Designing a nanobody against a Tumebacillus DUF4176 protein

A leucine just past the end of a strand marked the middle of the site on the target, a DUF4176 domain-containing protein from Tumebacillus. All structures and binding outcomes here were computed, not measured.

Target: MTQQLETDYLPLGTLVRLHRGTKRLMIYGRCLNKEETGEQFDYVGVPYPEGFINPEKTFVFNHSAIEEIVHLGFTDEEEVIAQELLQRHRKIVLEVPAE

Starting nanobody: QVQLVESGGGLVQAGGSLRLSCAVSGRIPSNYGLGWFRQAPGKEREFVATILWSLRIKLYADSVKGRFTISRDTAKNMVFLQMNSLKIEDTALYYCAVSEFKSSRYVRNTESVLYWGQGTQVTVSS

Predicted starting complex, target first:
Amino acid sequence: MTQQLETDYLPLGTLVRLHRGTKRLMIYGRCLNKEETGEQFDYVGVPYPEGFINPEKTFVFNHSAIEEIVHLGFTDEEEVIAQELLQRHRKIVLEVPAE
Amino acid sequence: QVQLVESGGGLVQAGGSLRLSCAVSGRIPSNYGLGWFRQAPGKEREFVATILWSLRIKLYADSVKGRFTISRDTAKNMVFLQMNSLKIEDTALYYCAVSEFKSSRYVRNTESVLYWGQGTQVTVSS
Repeated sequence: MTQQLETDYLPLGTLVRLHRGTKRLMIYGRCLNKEETGEQFDYVGVPYPEGFINPEKTFVFNHSAIEEIVHLGFTDEEEVIAQELLQRHRKIVLEVPAE
Repeated sequence: QVQLVESGGGLVQAGGSLRLSCAVSGRIPSNYGLGWFRQAPGKEREFVATILWSLRIKLYADSVKGRFTISRDTAKNMVFLQMNSLKIEDTALYYCAVSEFKSSRYVRNTESVLYWGQGTQVTVSS
């Protein structure tokens, strides 16, 4: 199944709240693959303000799960370039079917 | 110091389509969105859609999601609003706006707007 993101990935450091949730998450990783299944996820986040504690207290989610952007992360020319690379990588992963 | 000039408004039958354009003179900071608000007679201005200028991060009002598409052409310094499946309740004066994209809630507020266009009328008839 091919999935295209309608929007670019949110910048690192963006605070979000997910549907049906009240805890805010800070995005610290994007464009992820789950090793066991090959399944792609848009983001990994940590609880705000606690931050990263250990891998068991991290949360993976897709853009569609985001109810609210609480604070947009920093963007500059480096972020624009990084976004181009992320989108290129995402296209490659989505074009190779899992077998 | 930023000027915004809308075009593309007009009269259209319900179910029809229109495309709005906004030409920008001047520079938009990277954390600002360029988008649209609208005002129907007797109502307050309301958010329609925005796109972050530096990245293709888009936000839509629930009432237009799935029917309207925002896009930008940074080389031409323009933003576009493709409006499909138009309804009578879409009748309004549509304003191009430059807004601080602090949060998805704040960017919907008219207080976030740094610059307004003059507006272009969209009228949807039955």

Numbering runs sequentially along each chain, without an antibody scheme. That leucine, target L72, met binder L52 and F101. The binder's CDR3 followed the target strand around I69, CDR2 reached from target D8 to the helix bearing V80, and CDR1 lay by target T75. Each candidate was built from the reference, the best design so far.

1. With L55Y in CDR2, the candidate came out behind the reference in predicted binding. Leucine had rested against target E79, V80 and Q83, and tyrosine also reached D8 and T75. Wider contact did not help, perhaps because the ring was too bulky for this space.

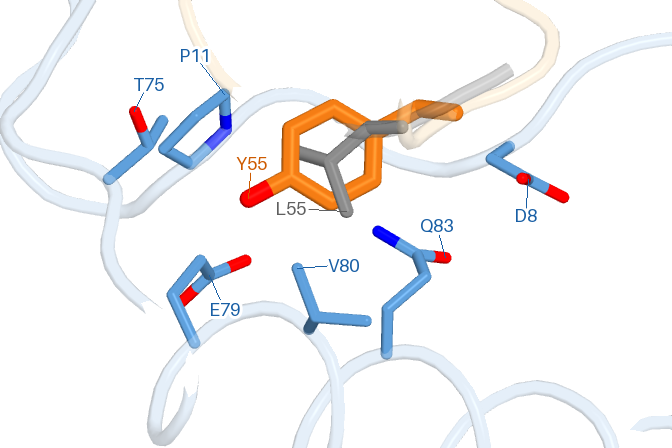
L55Y beside target D8, V80 and Q83, with the old side chain gray, the new one orange and target residues blue. The close-ups each come from a single predicted structure, whose polar contacts are dashed; a bond that most other predictions lack is treated as absent in the text.

2. Once K102Y and S104T were made in CDR3, the modelled interaction was undermined. Both positions kept their hydrogen bonds, to target L72 and I69 respectively, but binder F101 lost contact with I69. Neither mutation could be blamed individually.

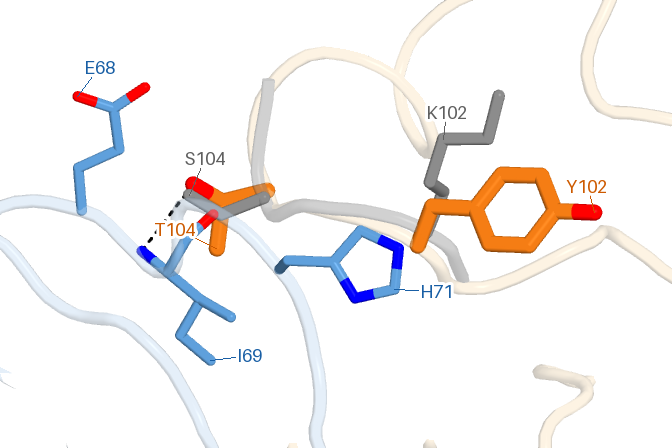
K102Y and S104T with target E68, I69 and H71.

3. The binder bearing S104D was predicted to engage the target more tightly. Aspartate kept serine's hydrogen bonds to the target I69 backbone and added contact with E68, while binder L55 left E79 and F101 left I69. Since aspartate and glutamate are both acidic, fit was a likelier explanation than charge. This candidate became the reference.

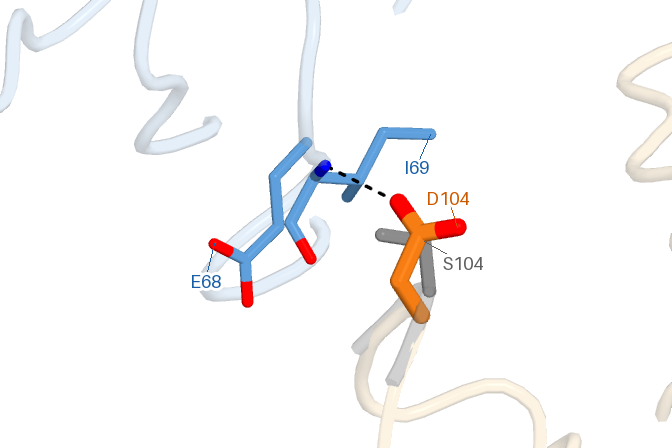
S104D with target E68 and I69.

4. For S54F in CDR2, computed binding was lower. Serine had grazed target T75 and V80, whereas phenylalanine only grazed V80. Binder F101 regained I69, but the new ring apparently found no surface to settle against.

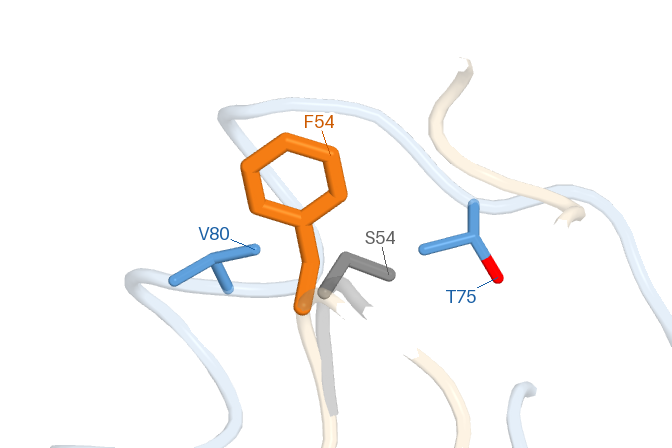
S54F with target T75 and V80.

5. On a first look, F101A with D104G seemed to hurt predicted binding badly. Alanine hardly reached target L72, which the phenyl ring had covered. Glycine kept only the main-chain hydrogen bond to I69. Either loss could have contributed.

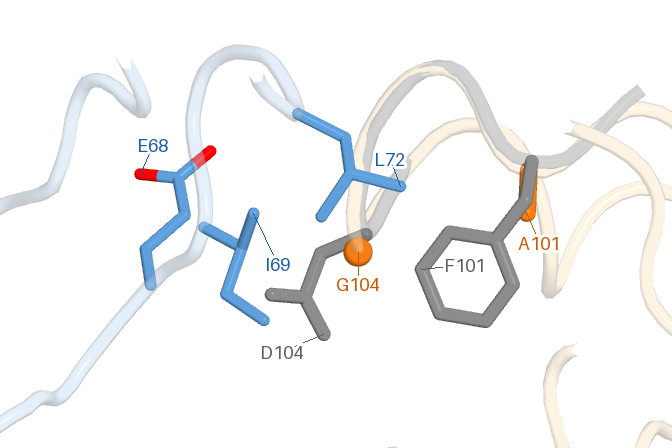
F101A and D104G with target E68, I69 and L72.

6. After K102R, the binder showed about the same predicted affinity as the reference. Both residues bonded to target L72 backbone to backbone, which plausibly made the swap between long basic side chains unimportant. K102 stayed.

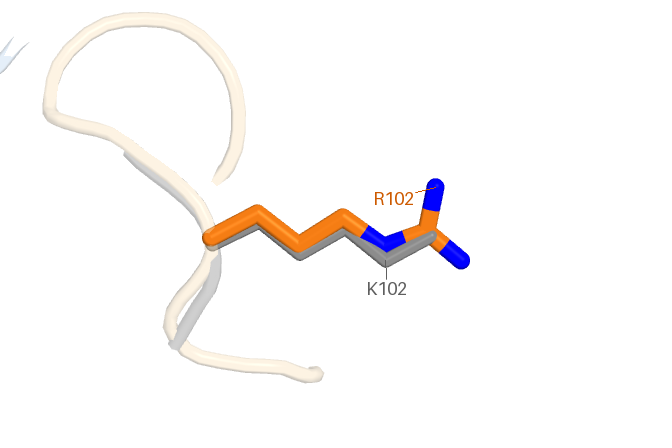
K102R, with no target residue near enough to be drawn.

7. With N31L in CDR1 and F101M in CDR3, the candidate came out far behind in the prediction. Asparagine had brushed target T75, and leucine just as lightly met L72, G73 and T75. Methionine lost the firm contact with L72, suggesting that a flexible chain replaced the ring poorly, although N31L may have shared the cost.

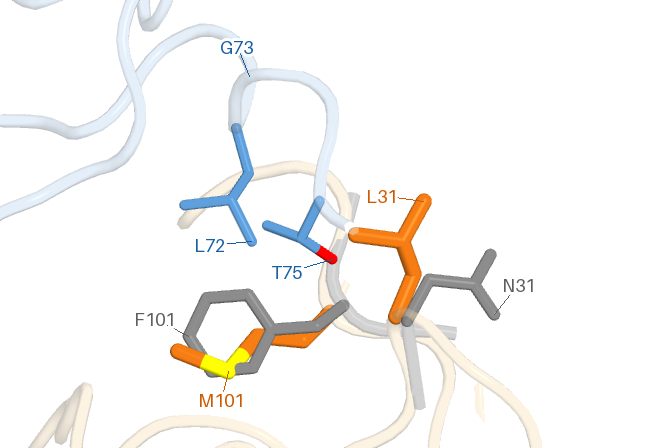
N31L and F101M with target L72, G73 and T75.

8. Once R56K in CDR2 and D104A were made, the modelled interaction was severely undermined. The binder could not be placed reliably, so its new contacts were unknown. Arginine had formed a salt bridge with target D8, backed by main-chain hydrogen bonds, and aspartate had held the I69 backbone. Altering both anchors together may have been too much.

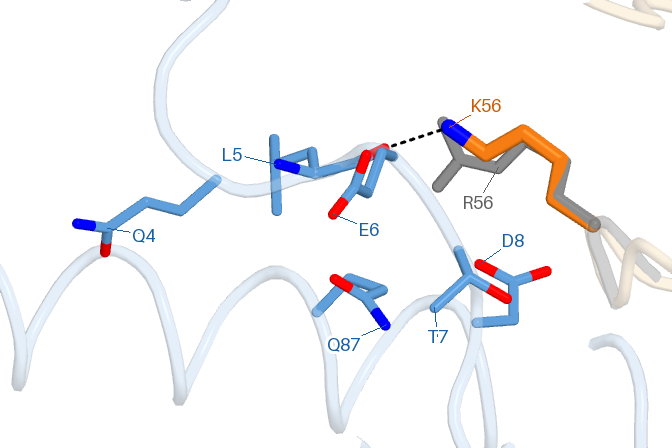
R56K with target E6, T7 and D8.

9. The binder bearing D104G alone was predicted to engage the target less tightly. The main-chain bond to target I69 survived, but the side-chain hydrogen bond and the packing against E68 and I69 disappeared. The drop was smaller than in candidate 5, implying that F101A had carried its own cost there.

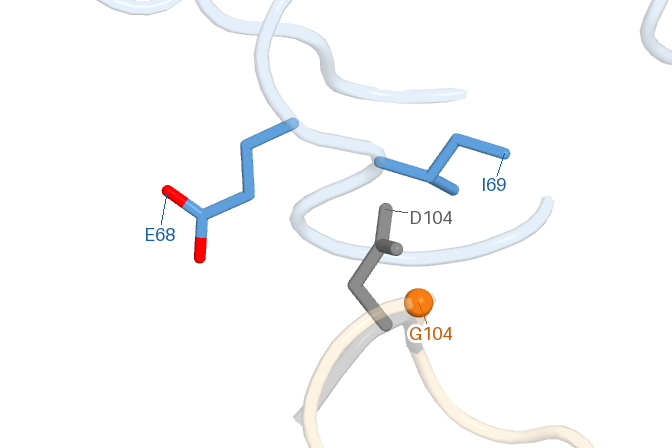
D104G with target E68 and I69.

10. For S30F in CDR1 with T110P in CDR3, computed binding was higher. Serine had only skimmed target T75 and D76, whereas phenylalanine lay against D76, E77 and V80 at the start of the helix. Position 110 made no lasting target contact either way. The ring was the likelier cause, though proline might have influenced the loop's shape. Both mutations entered the reference.

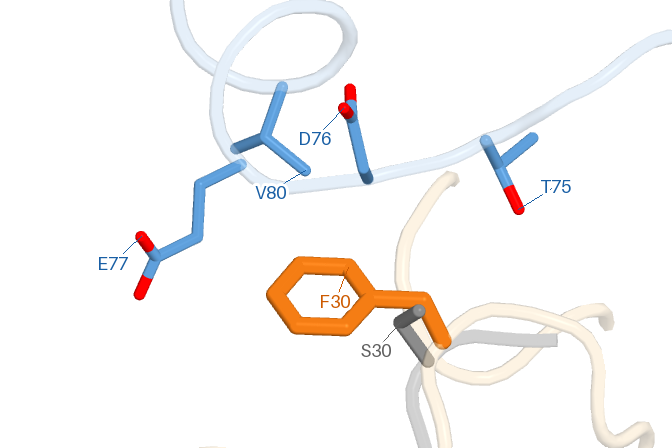
S30F with target T75, D76, E77 and V80.

11. F30W appeared neutral for predicted binding. Tryptophan covered the same target residues, D76, E77 and V80, so the larger ring seemingly offered little extra. Nearby, binder S54 gained a hydrogen bond to T75, and L55 traded V80 for D8 and E79. F30 was retained.

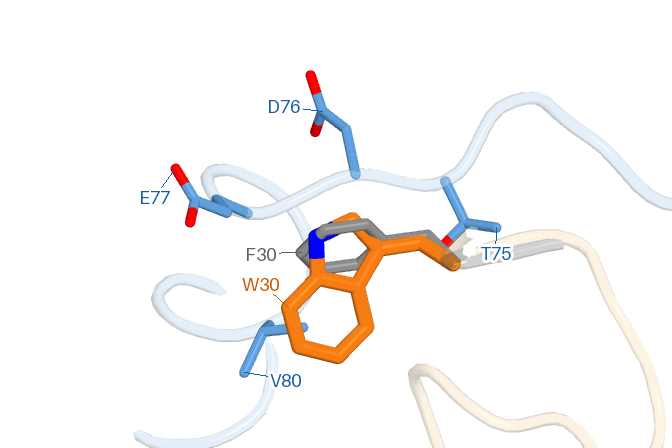
F30W with target D76, E77 and V80.

12. After L55V and D104T, predicted affinity was on a par with the reference. Valine kept target V80 and Q83 and exchanged P11 for D8. Threonine preserved the hydrogen bonds to I69, as its hydroxyl allowed, but no longer nestled against that residue. Binder F30 and S54 gained contact with T75 and I57 with D8, while R105 lost packing against E68. Opposing effects may have cancelled, and neither mutation was kept.

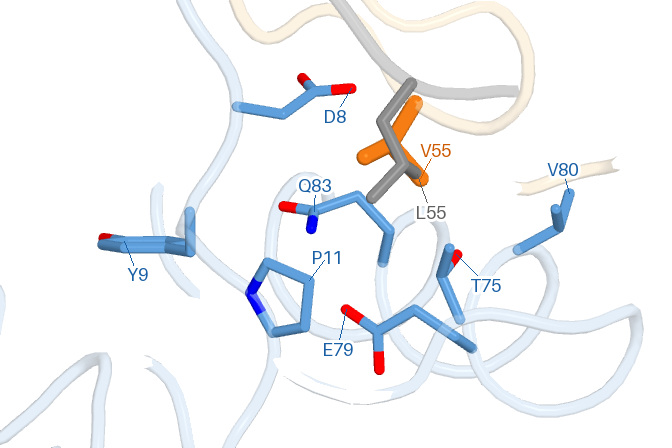
L55V with target D8, P11, V80 and Q83.

13. With S54G, the candidate came out behind the reference in predicted binding. Glycine lost serine's light contact with target T75, while binder L55 picked up E79. Since phenylalanine had also lost T75, a small polar side chain seemed to suit this spot.

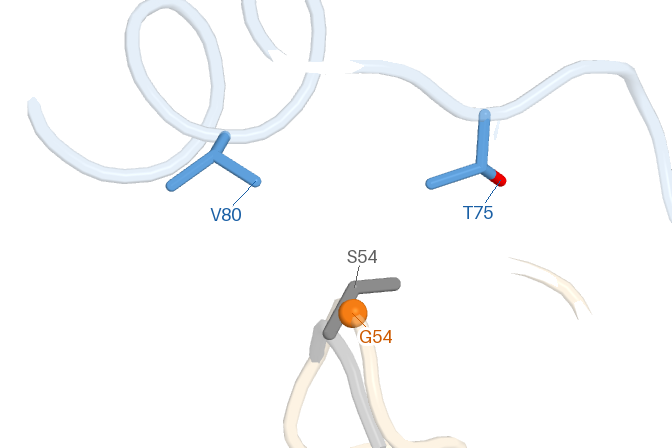
S54G with target T75 and V80.

14. Once S54D and L55Q were made, the modelled interaction was greatly weakened, and no dependable binding arrangement emerged. Serine had lain near target T75 and V80, and leucine against P11, V80 and Q83. A new negative charge on this acidic face may have been unwelcome, but the two effects could not be separated.

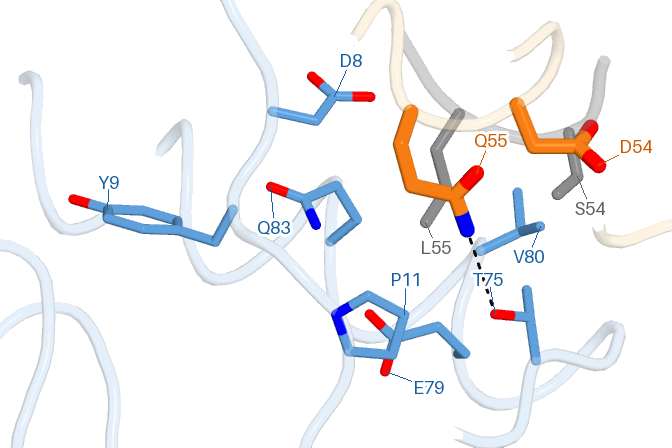
S54D and L55Q with target D8, T75, E79, V80 and Q83.

15. The binder bearing F30Y was predicted to engage the target about as tightly as the reference. Tyrosine kept target D76, E77 and V80 and added T75, which binder L55 also reached. The aromatic ring appeared to matter more than its substituents, and F30 stayed.

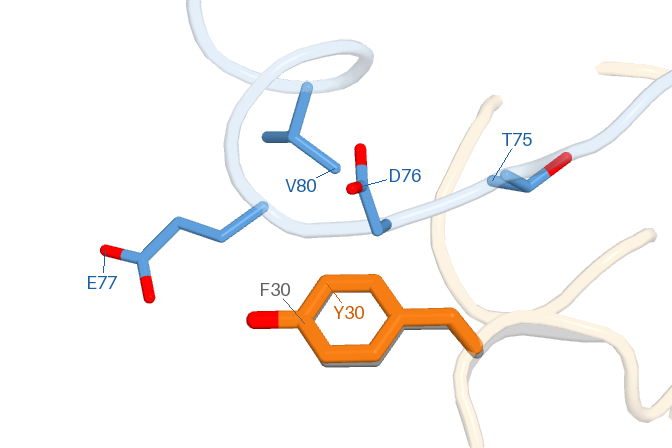
F30Y with target T75, D76, E77 and V80.

16. For L55M, computed binding was steady. Methionine kept target V80 and traded P11 and Q83 for D8 and E79, while binder F30 gained T75. A flexible side chain of similar size apparently just redistributed the contacts, and the reference was unchanged.

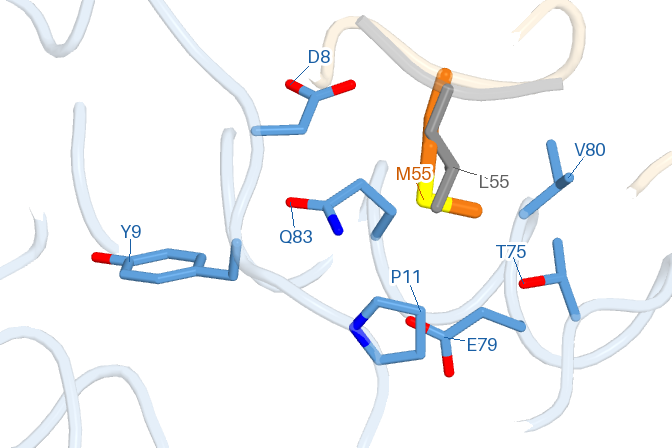
L55M with target D8, E79, V80 and Q83.

17. L55A seemed to help predicted binding. Alanine gave up target P11, V80 and Q83 and sat against D8. Binder F30 gained contact with T75, S54 hydrogen-bonded to T75, and I57 reached D8. Less bulk may have let CDR2 settle closer, although candidate 12 had made the same gains without improving, so contacts were an incomplete explanation. This became the reference.

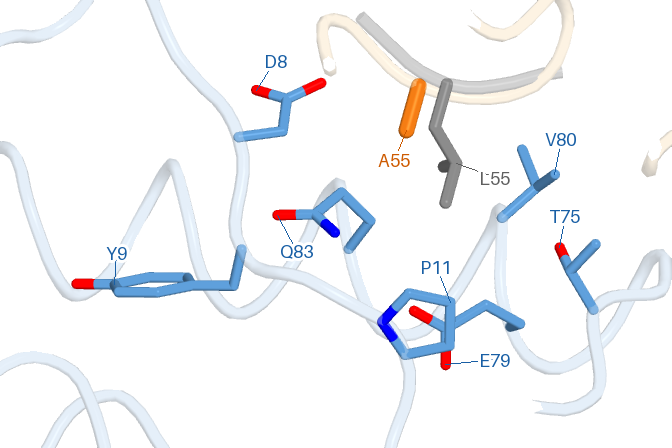
L55A with target D8, P11, V80 and Q83.

18. After F30S and R105N in CDR3, the binder showed a large loss in predicted affinity. Serine hydrogen-bonded to target T75 but abandoned the ring's contacts with D76, E77 and V80. Asparagine replaced arginine's salt bridge to target E68 with a hydrogen bond, while also removing a like charge near target R17. The new hydrogen bonds apparently could not repay the combined losses.

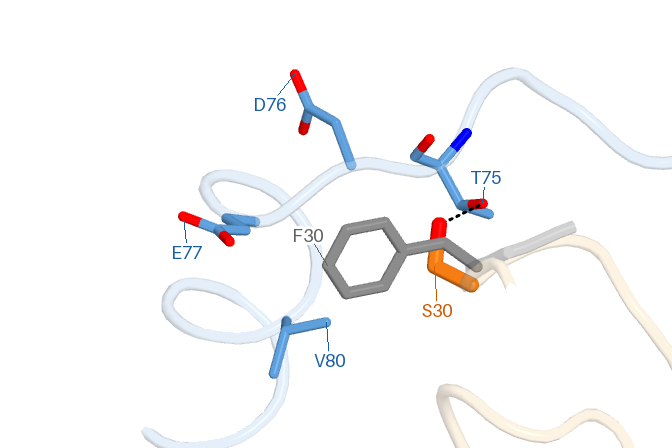
F30S with target T75, D76, E77 and V80.

The best design overall was candidate 17, carrying S30F, L55A, S104D and T110P. It was predicted to bind far better than the starting nanobody, with a confidently modelled interface.

Final nanobody: QVQLVESGGGLVQAGGSLRLSCAVSGRIPFNYGLGWFRQAPGKEREFVATILWSARIKLYADSVKGRFTISRDTAKNMVFLQMNSLKIEDTALYYCAVSEFKSDRYVRNPESVLYWGQGTQVTVSS

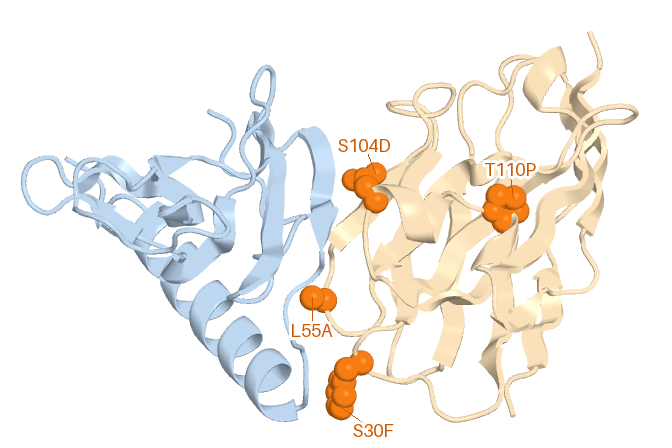
The final complex, with the target pale blue, the binder pale orange and side chains differing from the start as orange spheres.

The predictions favored an aromatic residue at binder position 30 against target T75 to V80, with phenylalanine, tyrosine and tryptophan about equal, and phenylalanine at 101 beside L52 on target L72. Along the strand, they favored a short hydrogen-bonding side chain at 104, with aspartate the best supported, while 102 worked through its backbone and accepted lysine or arginine. Binder R56 and R105 paired with target D8 and E68 and looked worth keeping, though neither was mutated alone. In CDR2, the predictions preferred serine at 54 and alanine at 55. They disfavored aromatic bulk at 54 or 55, glycine at 54 or 104, and combinations that removed the ring at 101 or made 54 acidic and 55 polar.